# Side-chain preferences of a minibinder against a Bacteroidota histidine kinase

The target is a histidine kinase from Bacteroidota, or possibly one domain of it.

Target sequence: MTDLAMHMMDIAQNSIRAGARTIGIDIEERSGDCTLTLRVTDDGKGMSRETVEKLVDPFFTTRDTRRVGLGIPFLKMTCEQAGGGLQIISKEGEGTTIEATYRTDNIDCLPMGDVPGYLSLLLKANPEIAFRFMYRVDEEEFVLDTEELRELGIEWEAAGMLAVIKEYIRENMNAIDHIANG

Starting binder sequence: NANPNVLTPAQMRENSELFQATAIAILRFFKKHRDKKMIREFFAELKRLKDNGDIEVLKRLYAEVERETRRQ

Computed backbone of the complex, before any changes:
Amino acid sequence: MTDLAMHMMDIAQNSIRAGARTIGIDIEERSGDCTLTLRVTDDGKGMSRETVEKLVDPFFTTRDTRRVGLGIPFLKMTCEQAGGGLQIISKEGEGTTIEATYRTDNIDCLPMGDVPGYLSLLLKANPEIAFRFMYRVDEEEFVLDTEELRELGIEWEAAGMLAVIKEYIRENMNAIDHIANG
Amino acid sequence: NANPNVLTPAQMRENSELFQATAIAILRFFKKHRDKKMIREFFAELKRLKDNGDIEVLKRLYAEVERETRRQ
């Protein structure tokens, strides 16, 4: 079953392939609007308008796009099935923002999935990339910033520290969810 | 005798669990108080104690972090 965390990983992998040195990942739920938004922003090489148009077209076939069920066209489809949509803002030389929105009152809205787990894998595989993660539900927000962690003397490459960061992210997301629901 | 402690498998698990609990407590303290210098000092000591297998001192560090969190 597909979940939001799987889409997050797919988008972040695109940012990595684009040569990003900084990747921002936002997950925001707005209860009053019944929206859940996944936004990934990178400073990679960016894309032309033509490339963006090809990226979202599930029927545009090349050898490189034959894995349609694992990328941006699939993300767009899951958003639209849940009453939301996909927006891509990109410019060559500047970077890319991909914003996926779901209606939380729609039965087809994806479950969250294992966001802390996927984030920890991204950090493990890409120690040179600066990541900023934000989880927000209405007025409650949690931010994890890897540059700040490095300033504190935290080296997640060290044995056991990655597990700490993963559980810290999970704890804070759970706390926010508890407040929002309680 | 001057060497790091030799831990049994059970003690190795306890050492790892205390490391994780203490590291998370330090991050909670930082979230609340934002004292970067103290946080760096706590993490440096945590790493040293974990690497040495000094479980009883690690328990005391955990208690100190929890106490500092409540004082503010």

All structures and binding effects described here come from computational prediction, and none has been measured.

## Helix 1 and the target's hydrophobic residues

The first step examines F30→Q in helix 1 of the binder, and predicted binding is greatly diminished by it. F30 rests against target E148 and L152, whereas the glutamine variant cannot be placed on the target with confidence. A polar amide probably cannot replace the ring's broad nonpolar surface. The starting design remains the current lead.

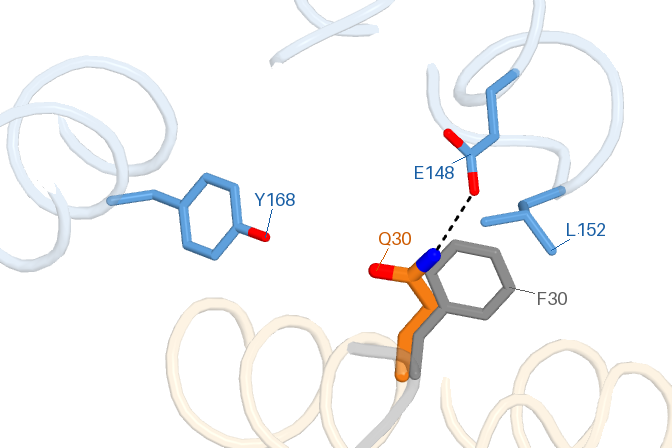
F30→Q is shown near target E148, L152 and Y168, with the old side chain in gray, the new one in orange and target residues in blue. These views use one predicted model apiece and draw its polar contacts as dashes; only those that persist from model to model count as bonds in the text.

The next swap is F19→W, also in helix 1: modelled binding improves. Both rings lie against target M161, so the gain may come from the larger indole covering the same methionine more fully. W19 is carried forward.

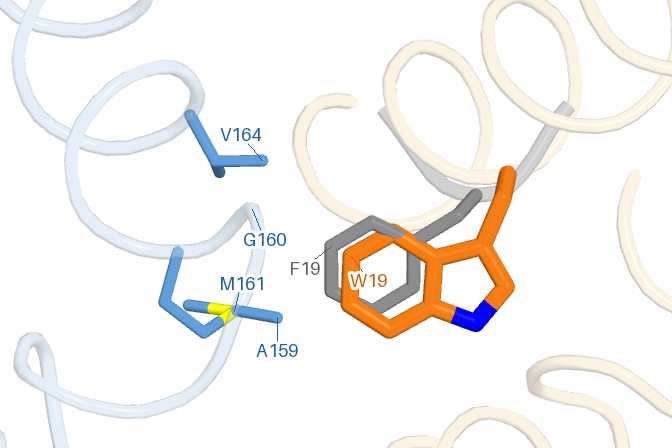
F19→W is shown with target A159, G160, M161 and V164.

Per the model, binding after A23→M falls far below that of the current lead. The alanine, in helix 1, meets target V164, and methionine reaches M161 as well. Elsewhere, binder K36 gains a salt bridge to target E151, and binder F43 meets target G153. These added contacts do not explain the loss, although a long side chain may crowd a site suited to a methyl group. A23 stays.

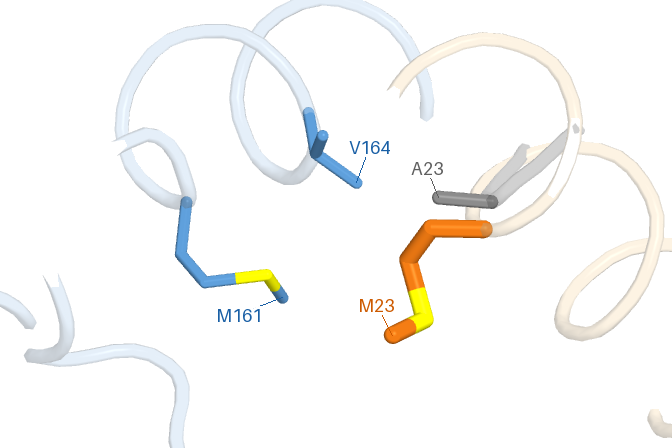
A23→M appears beside target M161 and V164.

The I24→L variant is predicted to outperform the current lead. Leucine keeps this helix 1 position against target V164 and extends to Y168, while binder K47 gains a salt bridge with target E155. Branching farther from the backbone may suit both the helix and the approach to the tyrosine. L24 joins W19 in the current lead.

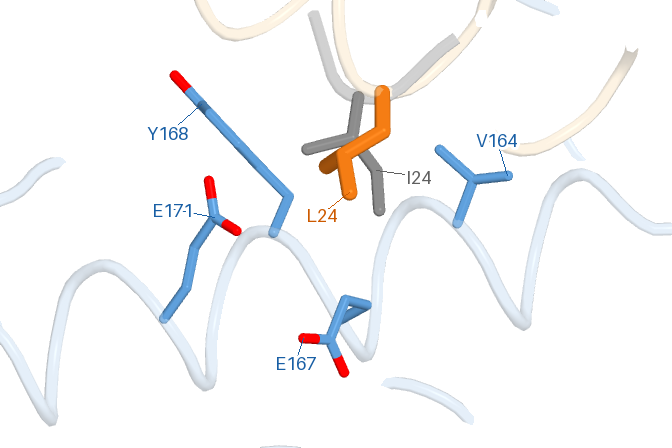
I24→L is drawn among target V164, E167, Y168 and E171.

## Around target E148 and L152

For computed binding, K36→F in helix 2 is harmful. The lysine lies along target L152, and phenylalanine touches both L152 and E148. Removing a positive charge near the acidic E148 and E151 may cost more than the ring provides, and the swap is dropped.

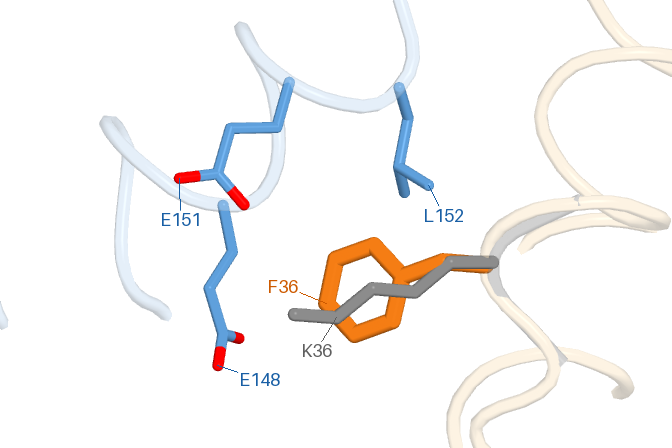
K36→F is shown with target E148, E151 and L152.

Binding is next evaluated for R34→H, which neither helps nor hurts in the prediction. The arginine, in the binder's loop, forms a salt bridge with target E148, while histidine finds no lasting partner. The bridge thus appears dispensable, though the current lead keeps R34.

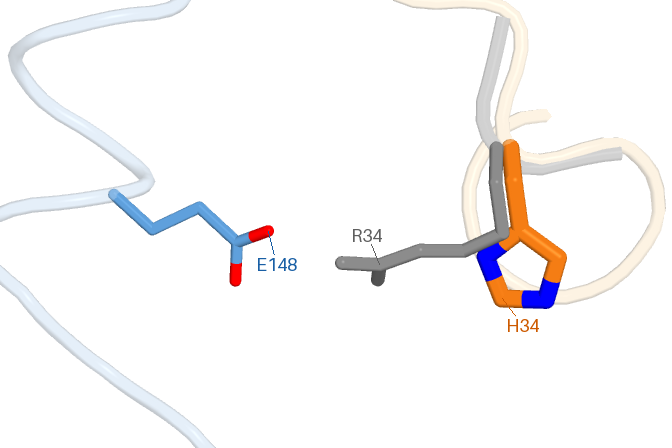
R34→H appears with target E148.

Here F30→Y is examined, and modelled binding is essentially unaffected. Tyrosine preserves the packing against target E148 and L152 and adds a hydrogen bond to E148. That bond may only repay the cost of separating the polar groups from water. F30 is retained.

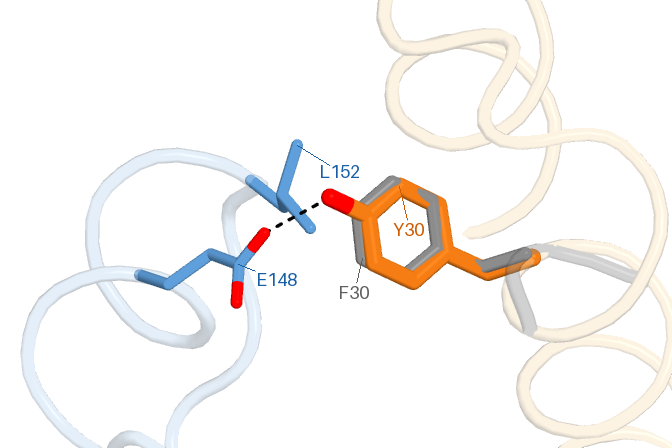
F30→Y is drawn beside target E148 and L152.

## Along the target from L152 to E167

The following step concerns Q20→M in helix 1: predicted binding holds. Both side chains sit against target G160 and V164, which suggests that this contact does not depend on glutamine's amide. A backbone hydrogen bond also appears between binder L27 and target Y168, without evident benefit. The swap is not adopted.

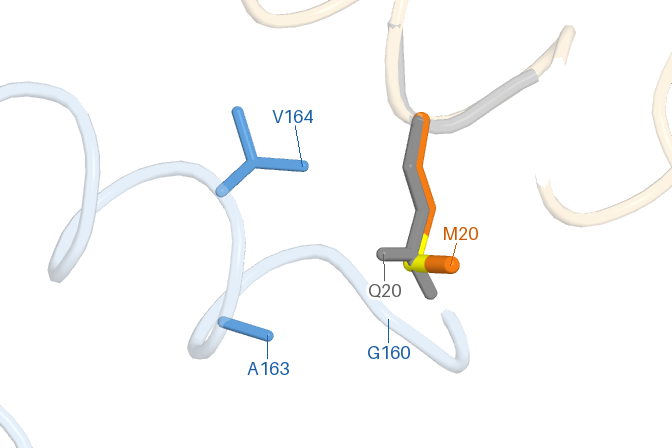
Q20→M is shown with target G160, A163 and V164.

In the model, binding after K50→T moves neither up nor down. From helix 2, the lysine touches target A159 and donates a hydrogen bond to its backbone, whereas the shorter threonine makes no persistent contact. This link to a target loop seems to contribute little, and the current lead is unchanged.

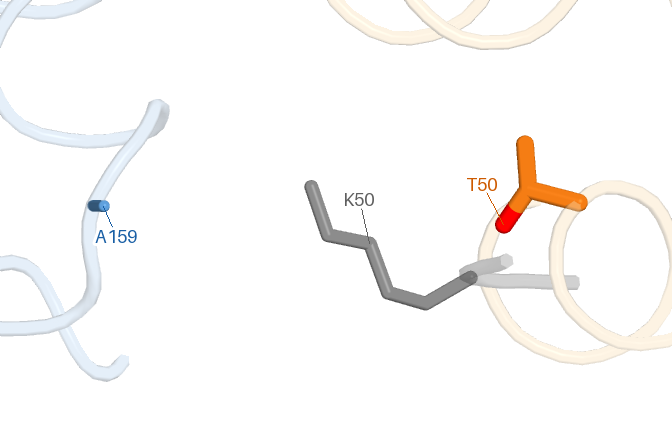
K50→T appears with target A159.

The I39→A variant surpasses the current lead in computed binding. Alanine still contacts target L152 from helix 2. Binder F43 trades its contact with target M161 for one with L152, and binder K36 gains a salt bridge to target E151. A smaller residue may let the helix settle more favorably around L152. A39 is carried forward with W19 and L24.

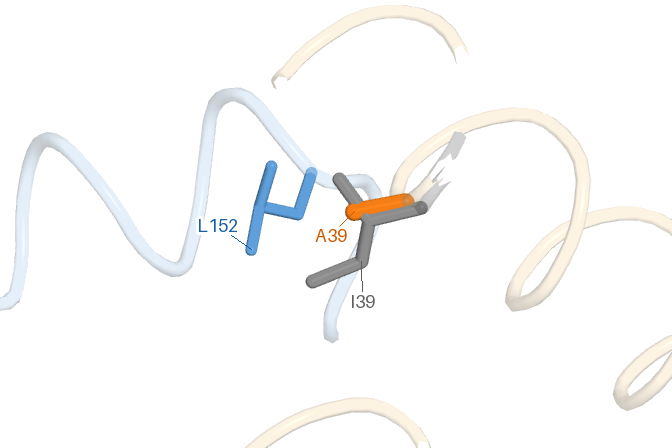
I39→A is drawn beside target L152.

For predicted binding, K50→R is inconsequential. Arginine keeps the hydrogen bond to the backbone of target A159 and also leans against that residue, which lysine no longer does in the current lead. Together with the threonine result, this suggests a permissive position. K50 stays.

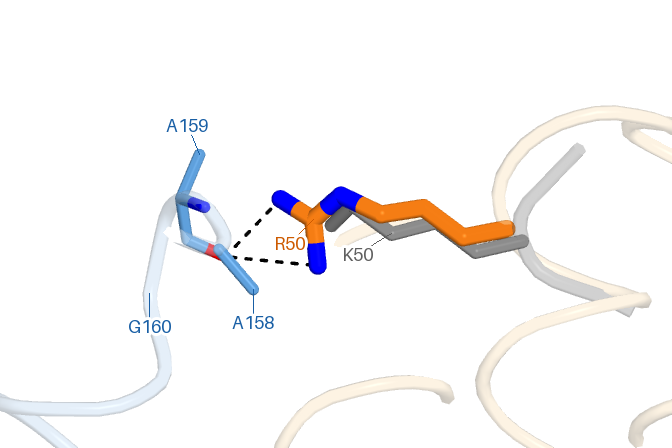
K50→R is shown with target A158, A159 and G160.

Evaluated next, Q20→Y neither raises nor lowers expected binding. Glutamine now touches target V164, while tyrosine spans A163, V164 and E167, and binder W19 gains contact with target G160. The wider footprint brings no apparent advantage, so Q20 remains.

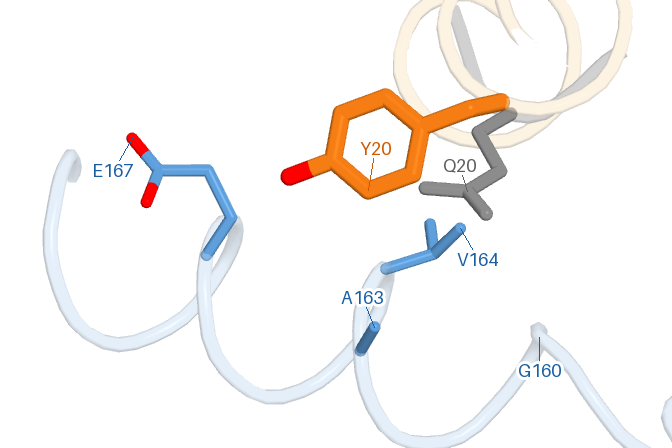
Q20→Y appears among target G160, A163, V164 and E167.

## Helix 1 opposite target L152 and Y168

When F30→W is examined, computed binding is about the same. Tryptophan covers target E148 and L152 as phenylalanine does. Set beside the tyrosine and glutamine variants, this suggests that having a ring matters more than its exact size. F30 is kept.

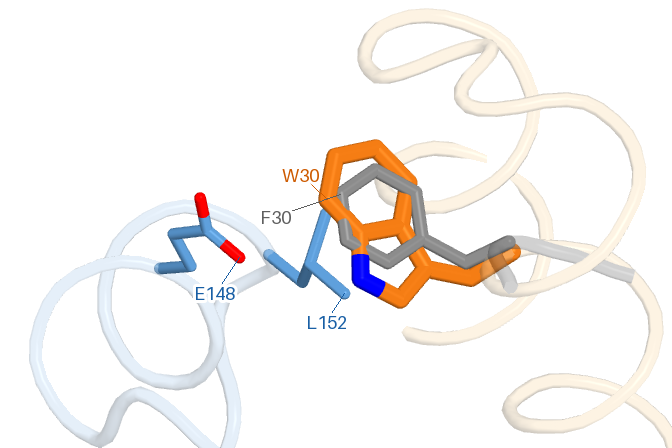
F30→W is drawn with target E148 and L152.

The next step concerns L27→I: modelled binding worsens. Isoleucine retains leucine's contact with target Y168 and adds I154, but other contacts shift. Binder K36 and F43 leave target L152 for E151 and M161 respectively, binder R40 comes against E151, and binder K31 loses target N172. Branching close to the backbone may disturb how the helices are seated, and L27 stays.

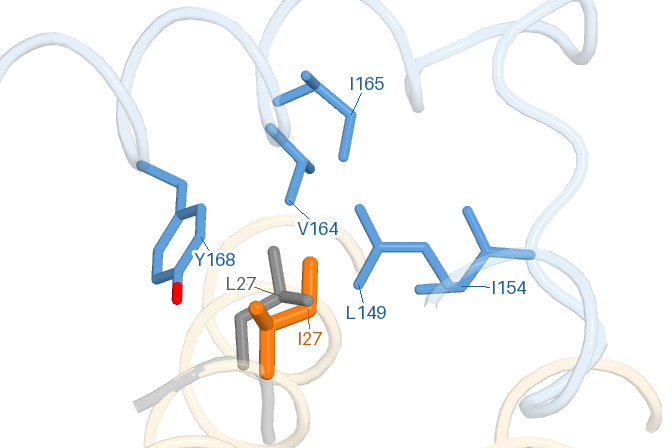
L27→I is shown among target L149, I154, V164, I165 and Y168.

## The target stretch from E148 to E155

For expected binding, R40→F in helix 2 makes little difference. Arginine touches target L152 and hydrogen-bonds to the backbone of E151. Phenylalanine gives up that bond and lies over L152 and G153, so new packing may offset the lost polar interaction. The current lead keeps R40.

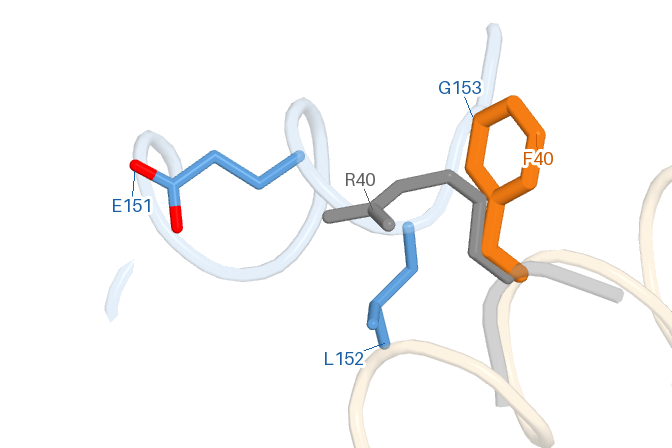
R40→F appears with target E151, L152 and G153.

F30→Y is evaluated again, now alongside A39, and it neither helps nor hurts predicted binding. Tyrosine once more adds a hydrogen bond to target E148 while keeping the ring against E148 and L152, although binder A39 loses touch with L152. The hydroxyl offers no net gain in either background and is not adopted.

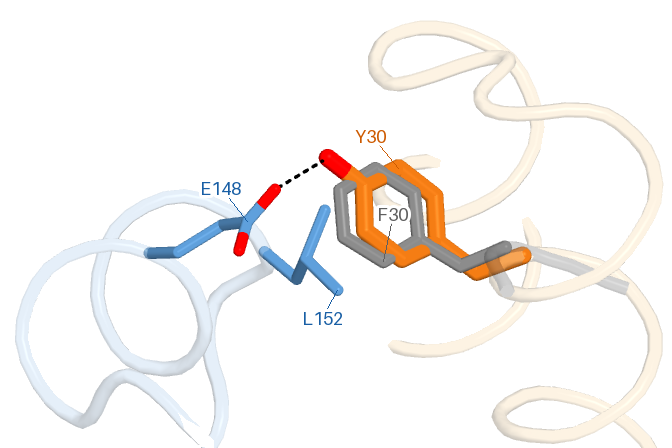
F30→Y is shown beside target E148 and L152.

Per the model, binding after K47→L stays level with the current lead. The lysine in helix 2 pairs with target E155, whereas leucine only grazes G153. Competition from water often makes such ion pairs worth little, which may be the case here. K47 is retained.

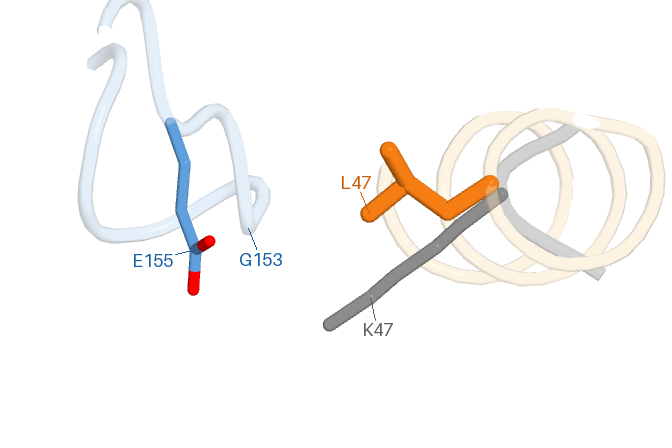
K47→L is drawn with target G153 and E155.

## The interface as a whole

The best design combines F19→W/I24→L/I39→A and is predicted to bind far better than the start, with a confidently modelled interface.

Final binder sequence: NANPNVLTPAQMRENSELWQATALAILRFFKKHRDKKMAREFFAELKRLKDNGDIEVLKRLYAEVERETRRQ

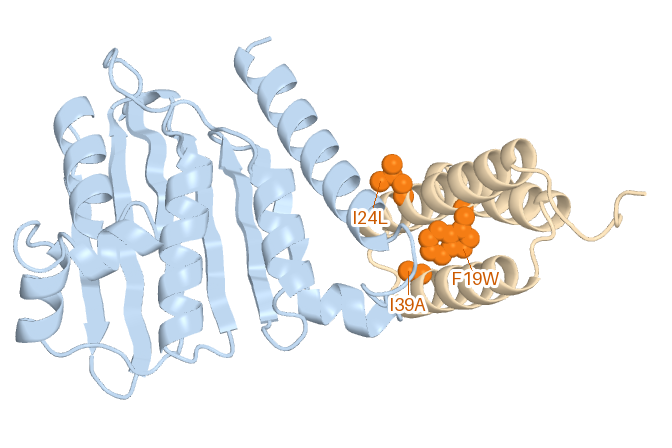
The final complex is shown with the target in pale blue, the binder in pale orange and the side chains that differ from the start as orange spheres.

The predictions favor closely fitted nonpolar side chains on two parts of this target. Against target M161, V164 and Y168, helix 1 does best with tryptophan at 19, a small alanine at 23 and leucines at 24 and 27. Around target L152, the binder does best with an aromatic ring at 30, whether F, Y or W, and with alanine in place of isoleucine at 39. Lysine is preferred to phenylalanine at binder position 36, near the target's glutamates. Binder F43 also lies against target L152 and I154, and binder R28 pairs with target E171, but neither is varied, so their importance is untested.

Binder positions 20, 34, 40, 47 and 50 tolerate the individual swaps tried, even those that remove a salt bridge or hydrogen bond. The predictions argue against methionine's bulk at 23, β-branched isoleucine at 24, 27 or 39, a polar amide at 30 and phenylalanine at 36. Added contacts alone are a poor guide, since modelled binding appears to depend more on whether each side chain has the size and shape to suit its site.